Q: A methionine sits on a helix of the target, an SCP2 domain-containing protein from Actinomycetota. How does a 63-residue minibinder meet it?

Target sequence: MSKFLSEEWASEATDALNSHEGFKNAIGAADLGIQFNTTDAPDGEVDYYLQTSGGNATLALGELEGADVTVKQSYDTAAAIAKGELNTQTAFMTGKLKVSGNLAKLMMHQSAIQQWSAAVSDMEVEF

Starting binder: DEEKLFYLPVLYHKVEDEEDRRRIRELFFRIVEYEERGATEEDRREYERPFQRFKEKYERLFQ

Folding the sequences together gives this model.
């Protein structure tokens, strides 16, 4: 069991993404960078990113230089999505996820975003 | 119809026309409602046409 948004969580999520056939098929060889800025976490602000390259994904804490897309979210929003209590697309529609950057590129990779949820669904996470 | 549920929020945040923004938001939640009940082929046909109209009207925003 890893603490949500911790280094351990990011490492476990990375392994889950790279082991999930649906997610790997969805990203192919694409280069995609998504920055997440999360406010009001128990330990303050947490930044993390997803980066795909060469058929592999990395989820890691910190800032990704040159990210294609930036997502700003509260901890409560991020946690609700991770728990399956809030649909990601509904959160986006209602402004709970504030998304900026190359939205066309994000749309191109929508299946990867959906497969992300499936890939990490069995992770045991402490909130 | 997960494609539409991802596309409509993107469109909503790019479109400036307030009436179209309202209609896009309404369409999004109607699709959510139908999918929660187990959308039929008939339900999907009902929202497919307005979805395509918005996609065509605003396709330049994605170029």
């Amino acid at each position: 069991m890893s603490k949500f948004l911790s280094e351990e969580w990011a490492s476990e999520a990375t392994d889950a993404l790279n082991s999930h056939e649906g997610f790997k098929n969805a990203i192919g060889a694409a280069d995609l960078g998504i920055q997440f800025n999360t406010t009001d976490a128990p330990d303050g602000e947490v930044d993390y990113y997803l980066q795909t390259s060469g058929g592999n994904a990395t989820l890691a804490l910190g800032e990704l230089e040159g990210a294609d897309v930036t997502v700003k979210q509260s901890y409560d929003t991020a946690a609700a999505i991770a728990k399956g209590e809030l649909n990601t697309q509904t959160a986006f529609m209602t402004g709970k996820l504030k998304v900026s950057g190359n939205l066309a590129k994000l749309m191109m990779h929508q299946s990867a975003i959906q497969q992300w949820s499936a890939a990490v669904s069995d992770m045991e996470v402490e909130f | 119809d997960e494609e539409k549920l991802f596309y409509l929020p993107v469109l909503y945040h790019k479109v400036e026309d307030e009436e179209d923004r309202r209609r896009i938001r309404e369409l999004f939640f109607r699709i959510v409602e139908y999918e929660e009940r187990g959308a039929t082929e008939e339900d999907r046909r009902e929202y497919e046409r307005p979805f395509q109209r918005f996609k065509e009207k605003y396709e330049r925003l994605f170029q």

A: That is the target's M93, which the binder's first two helices both touch. Helix 1 also lies along the target's F92, L103, M107 and Q110. Residues numbered above 63 are always the target's, and the rest are the binder's. All structures and binding changes here are computed predictions, not observations.

Q: What do L8→Q and Y12→F do in the first trial?

A: Predicted binding is sharply reduced. In helix 1, L8 grazes M93 and Y12 rests against it. The variant adds polarity at one position and removes a hydroxyl at the other, but has no reliable pose to show which matters.

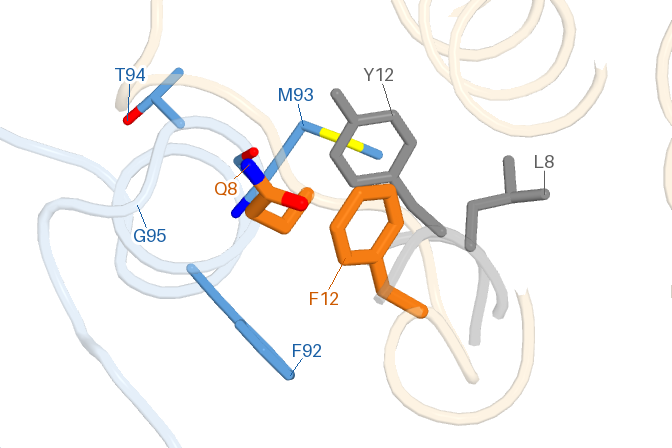
L8→Q and Y12→F, overlaid on the earlier pose near F92, M93 and T94, with old side chains gray, new ones orange and target residues blue. Throughout, dashed lines are the polar contacts of just the one model drawn; the text counts only contacts that most of the models share.

Q: And E2→S with E3→Y?

A: Predicted binding is improved, and both mutations carry forward. Position 2 trades contact with Q114 for a hydrogen bond to Q110, while position 3 moves from Q110 to M107. An aromatic ring plausibly suits methionine, though neither mutation is isolated.

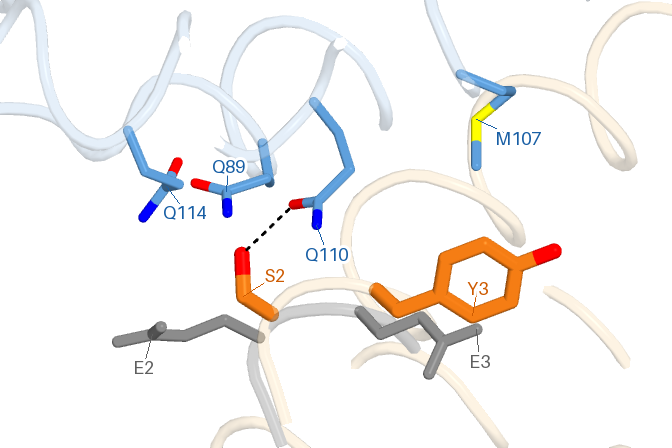
E2→S and E3→Y beside M107, Q110 and Q114.

Q: What about L5→I and F28→I?

A: The calculation strongly disfavors them. L5 touches Q89, and F28 in helix 2 covers Q89, T90 and M93. Isoleucine may fit poorly in place of the broad ring, but the variant's placement is too uncertain to tell.

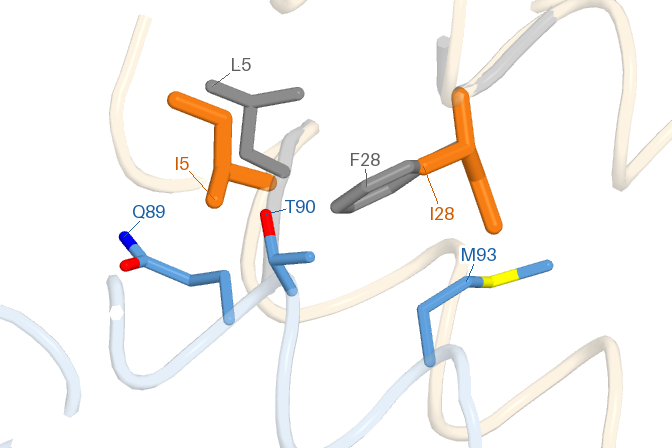
L5→I and F28→I overlaid on the earlier pose near Q89, T90 and M93.

Q: How does S2→N fare alone?

A: Predicted binding is essentially unchanged, so serine stays. The hydrogen bond moves from Q110 to Q114, and the binder's R25 loses contact with M93. Either glutamine seems an adequate partner for a small polar residue.

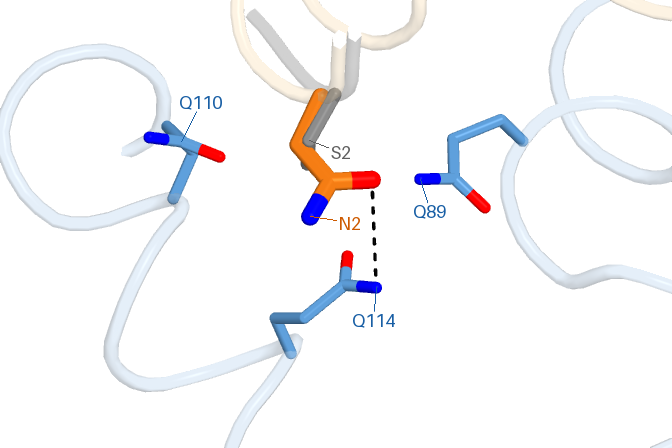
S2→N near Q110 and Q114.

Q: Next, H13→V with R25→T?

A: Predicted binding is greatly reduced. H13 lies against F92 and hydrogen-bonds to its backbone, while R25 reaches M93 from helix 2. Both replacements are shorter, and valine's side chain cannot hydrogen-bond, but no dependable pose confirms either explanation.

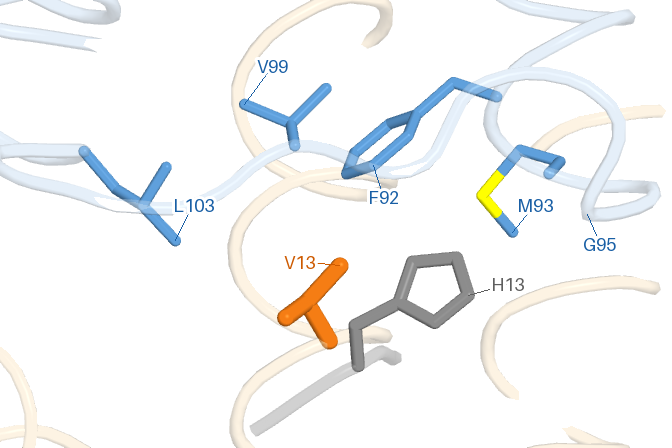
H13→V near F92, M93 and L103.

Q: What happens with F29→L?

A: It is heavily disfavored by the calculation. F29 in helix 2 meets T90 and M93, whereas leucine holds no lasting target contact. The ring's reach appears necessary, and a new contact between the binder's F62 and M107 does not compensate.

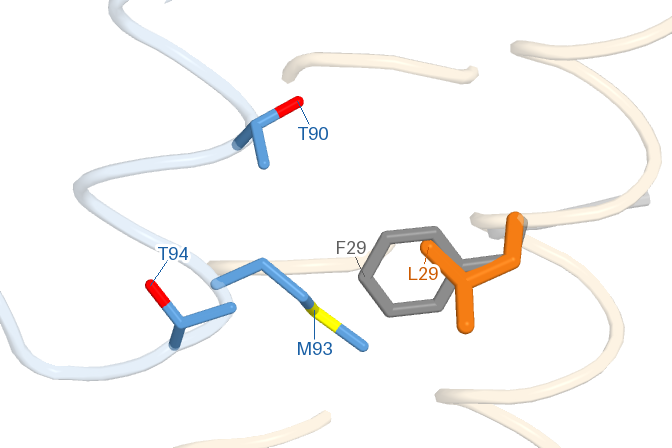
F29→L near T90, M93 and T94.

Q: And P9→L?

A: Predicted binding is much reduced. P9 nestles against F92 and M93 in the middle of helix 1's binding face. The variant cannot be placed with confidence, which suggests that leucine is too bulky here.

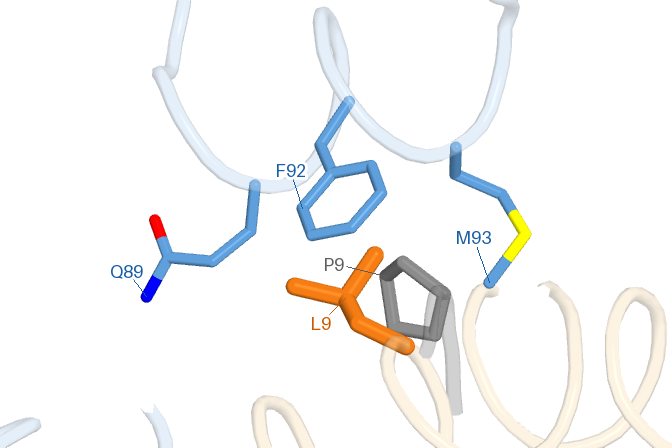
P9→L near Q89, F92 and M93.

Q: What do F6→V and Y12→K do together?

A: They leave predicted binding about level, and neither is kept. F6 spans Q89, L106, M107, Q110 and I113, while valine retains only M107 and Q110. K12 preserves tyrosine's contact with M93 and adds a hydrogen bond to its backbone. Elsewhere, F62 gains M107, Y3 loses it, and H13 leaves F92. Gains may offset losses.

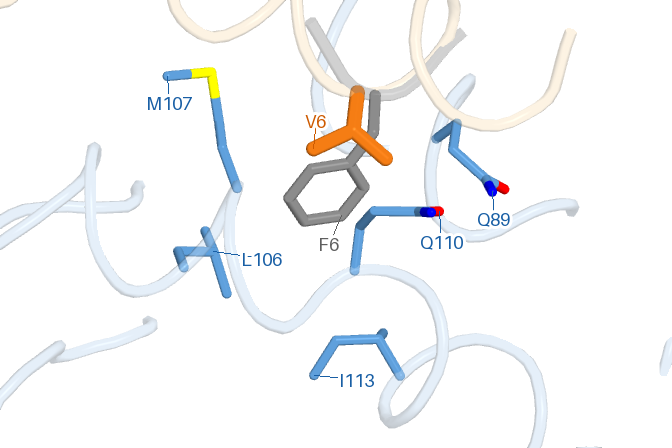
F6→V near Q89, L106, M107, Q110 and I113.

Q: How about L5→F with F29→E?

A: The pair is strongly disfavored by the calculation, with no trustworthy pose. It enlarges the side chain against Q89 and puts a charge where a ring covers T90 and M93. Losing F29 could suffice, given the leucine result, but L5→F may contribute.

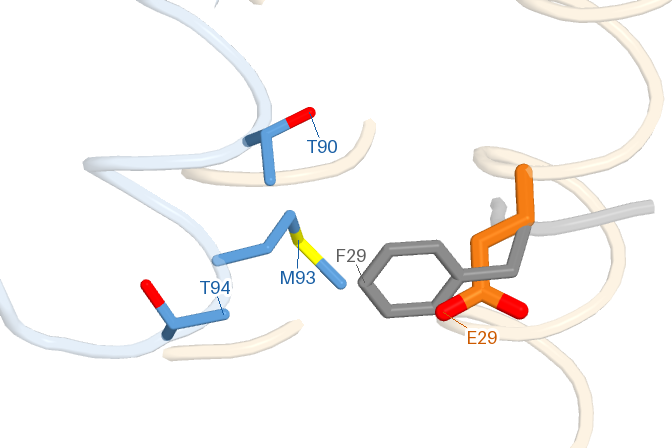
F29→E near T90, M93 and T94.

Q: What comes of S2→N, K14→M and Q52→E?

A: The calculation favors them, and all three join the best design so far. N2 touches Q114 in place of serine's bond to Q110. M14 meets L103 as lysine does, but without a charge, which may suit that nonpolar neighbor. Position 52 in helix 3 stays off the target. F62 gains A104 and M107, while H13 loses its hydrogen bond and F29 loses T90. S2→N alone is neutral, hinting that the other mutations matter, but credit remains uncertain.

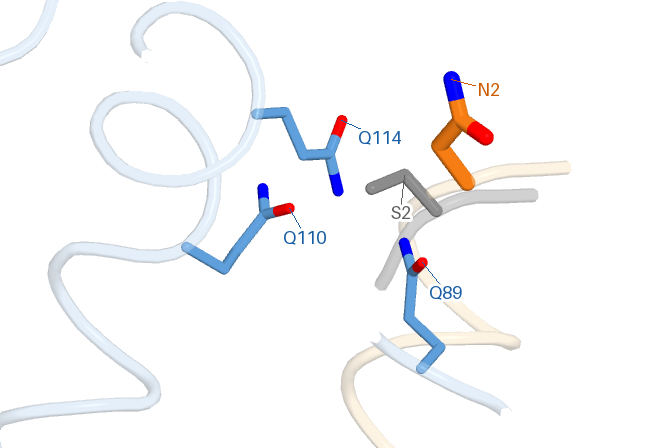
S2→N near Q89, Q110 and Q114.

Q: And Y7→I, Y12→L and R25→S?

A: Predicted binding is reduced by a wide margin. Y7 lies on M107, and Y12 and R25 on M93. Smaller side chains may leave both methionines poorly covered, though no clear pose emerges to separate the effects.

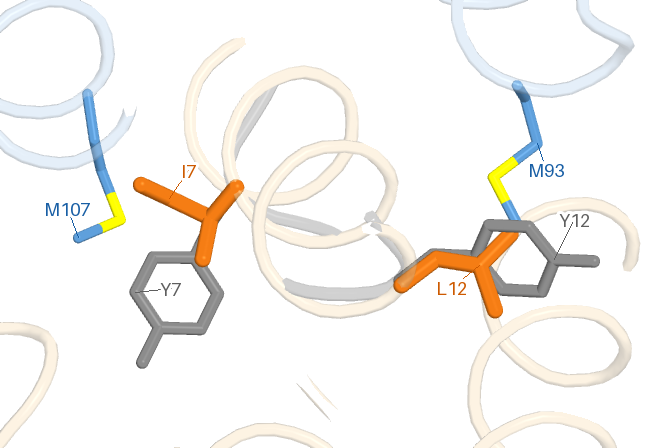
Y7→I and Y12→L near M93 and M107.

Q: What about Y7→N with V10→K?

A: The calculation weighs heavily against them and finds no convincing pose. Y7 touches M107, and V10 sits among F92, L103 and M107. Burying a charge in that greasy patch is probably costly, but losing the tyrosine could also matter.

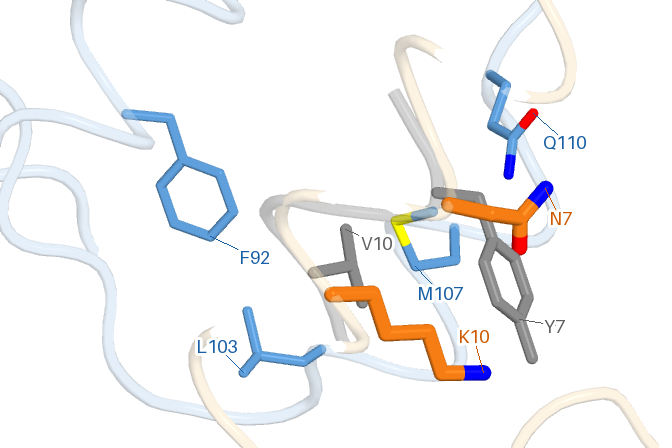
Y7→N and V10→K near F92, L103 and M107.

Q: How does P9→A fare?

A: Predicted binding is improved, and alanine carries forward. It keeps proline's contacts with F92 and M93. H13 regains its bond to the F92 backbone, and F6 gains F92 while losing I113. Unlike leucine, alanine is small, and unlike proline it supports regular helical hydrogen bonding, which may seat helix 1 better.

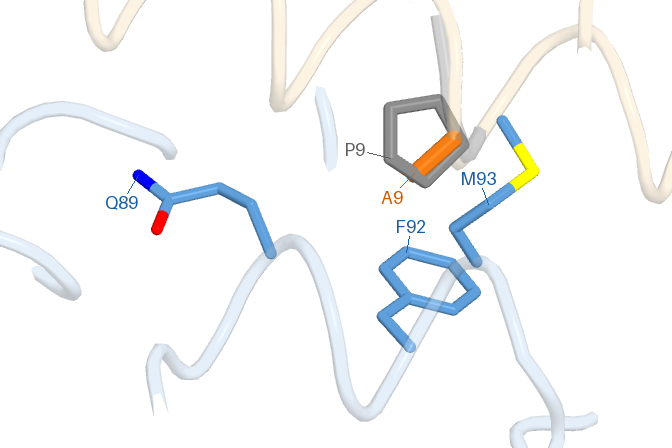
P9→A near Q89, F92 and M93.

Q: And Y3→I?

A: Predicted binding is substantially reduced. Tyrosine reaches M107 and Q110, but isoleucine, like the original glutamate, meets only Q110. V10 also loses L103. The long ring seems to offer more than hydrophobicity alone.

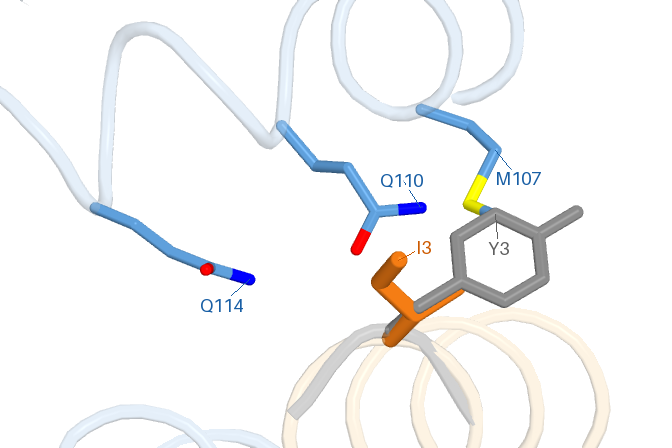
Y3→I near M107, Q110 and Q114.

Q: What do N2→M, F28→L and L61→A do?

A: They are strongly disfavored by the calculation. N2 touches Q114, F28 covers Q89, T90 and M93, and L61 in helix 3 only brushes A104. Without a credible pose the cause is unclear, though replacing F28 again accompanies a large predicted loss.

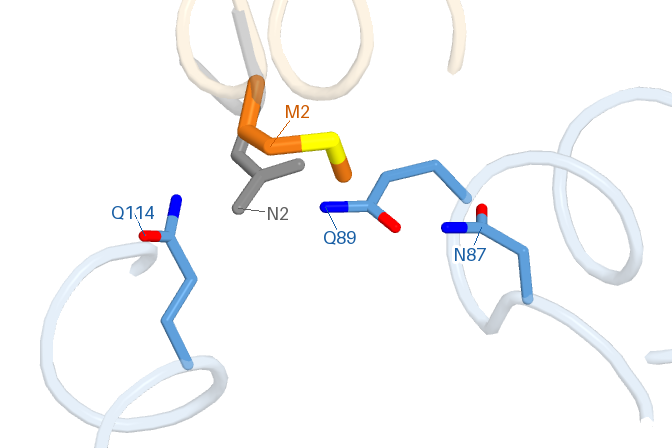
N2→M overlaid on the earlier pose near N87, Q89 and Q114.

Q: And F6→I, Y7→A and L8→Y?

A: Predicted binding is steeply reduced. I6 keeps Q89, M107 and Q110 but loses F92 and L106. A7 only skims M107, Y8 grazes M93 as leucine does, and H13 gains a bond to the M93 backbone. Thinner packing may be responsible, though F6→V is tolerated alongside K12, so position 6 cannot take the blame by itself.

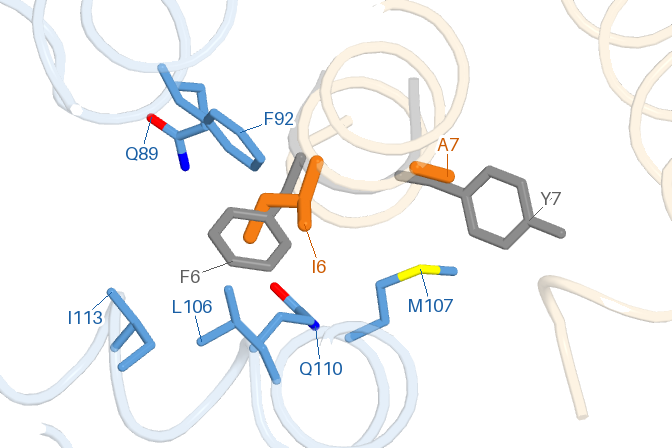
F6→I and Y7→A near F92, L106, M107 and Q110.

Q: Which design is best overall?

A: The one combining E2→N, E3→Y, P9→A, K14→M and Q52→E. Its predicted binding is greatly improved over the start, and its interface is modelled with confidence.

Final binder: DNYKLFYLAVLYHMVEDEEDRRRIRELFFRIVEYEERGATEEDRREYERPFERFKEKYERLFQ

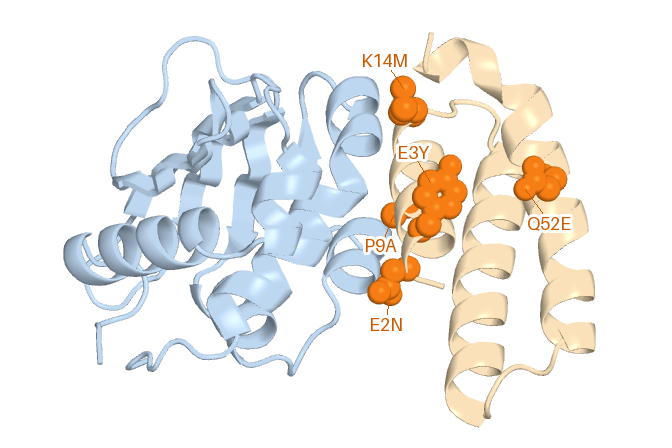
The final complex, with the target pale blue, the binder pale orange and side chains that differ from the start as orange spheres.

Q: What does this target want from a binder?

A: The predictions favor aromatic and nonpolar cover around its M93, F92 and M107. Single mutations give the clearest guidance: a small, helix-friendly alanine at 9, tyrosine at 3 reaching M107, and phenylalanine at 29 against M93. Serine or asparagine serves at 2, beside the target's glutamines.

Combined mutations give weaker support for keeping the rings of Y7 and F28, nonpolar V10 and M14 against L103, and H13 at the F92 backbone. F6 makes broad contact, yet can give way to valine when lysine replaces Y12. The calculation disfavors bulk at 9, shorter aliphatic replacements at 3 and 29, and probably a charge at 10.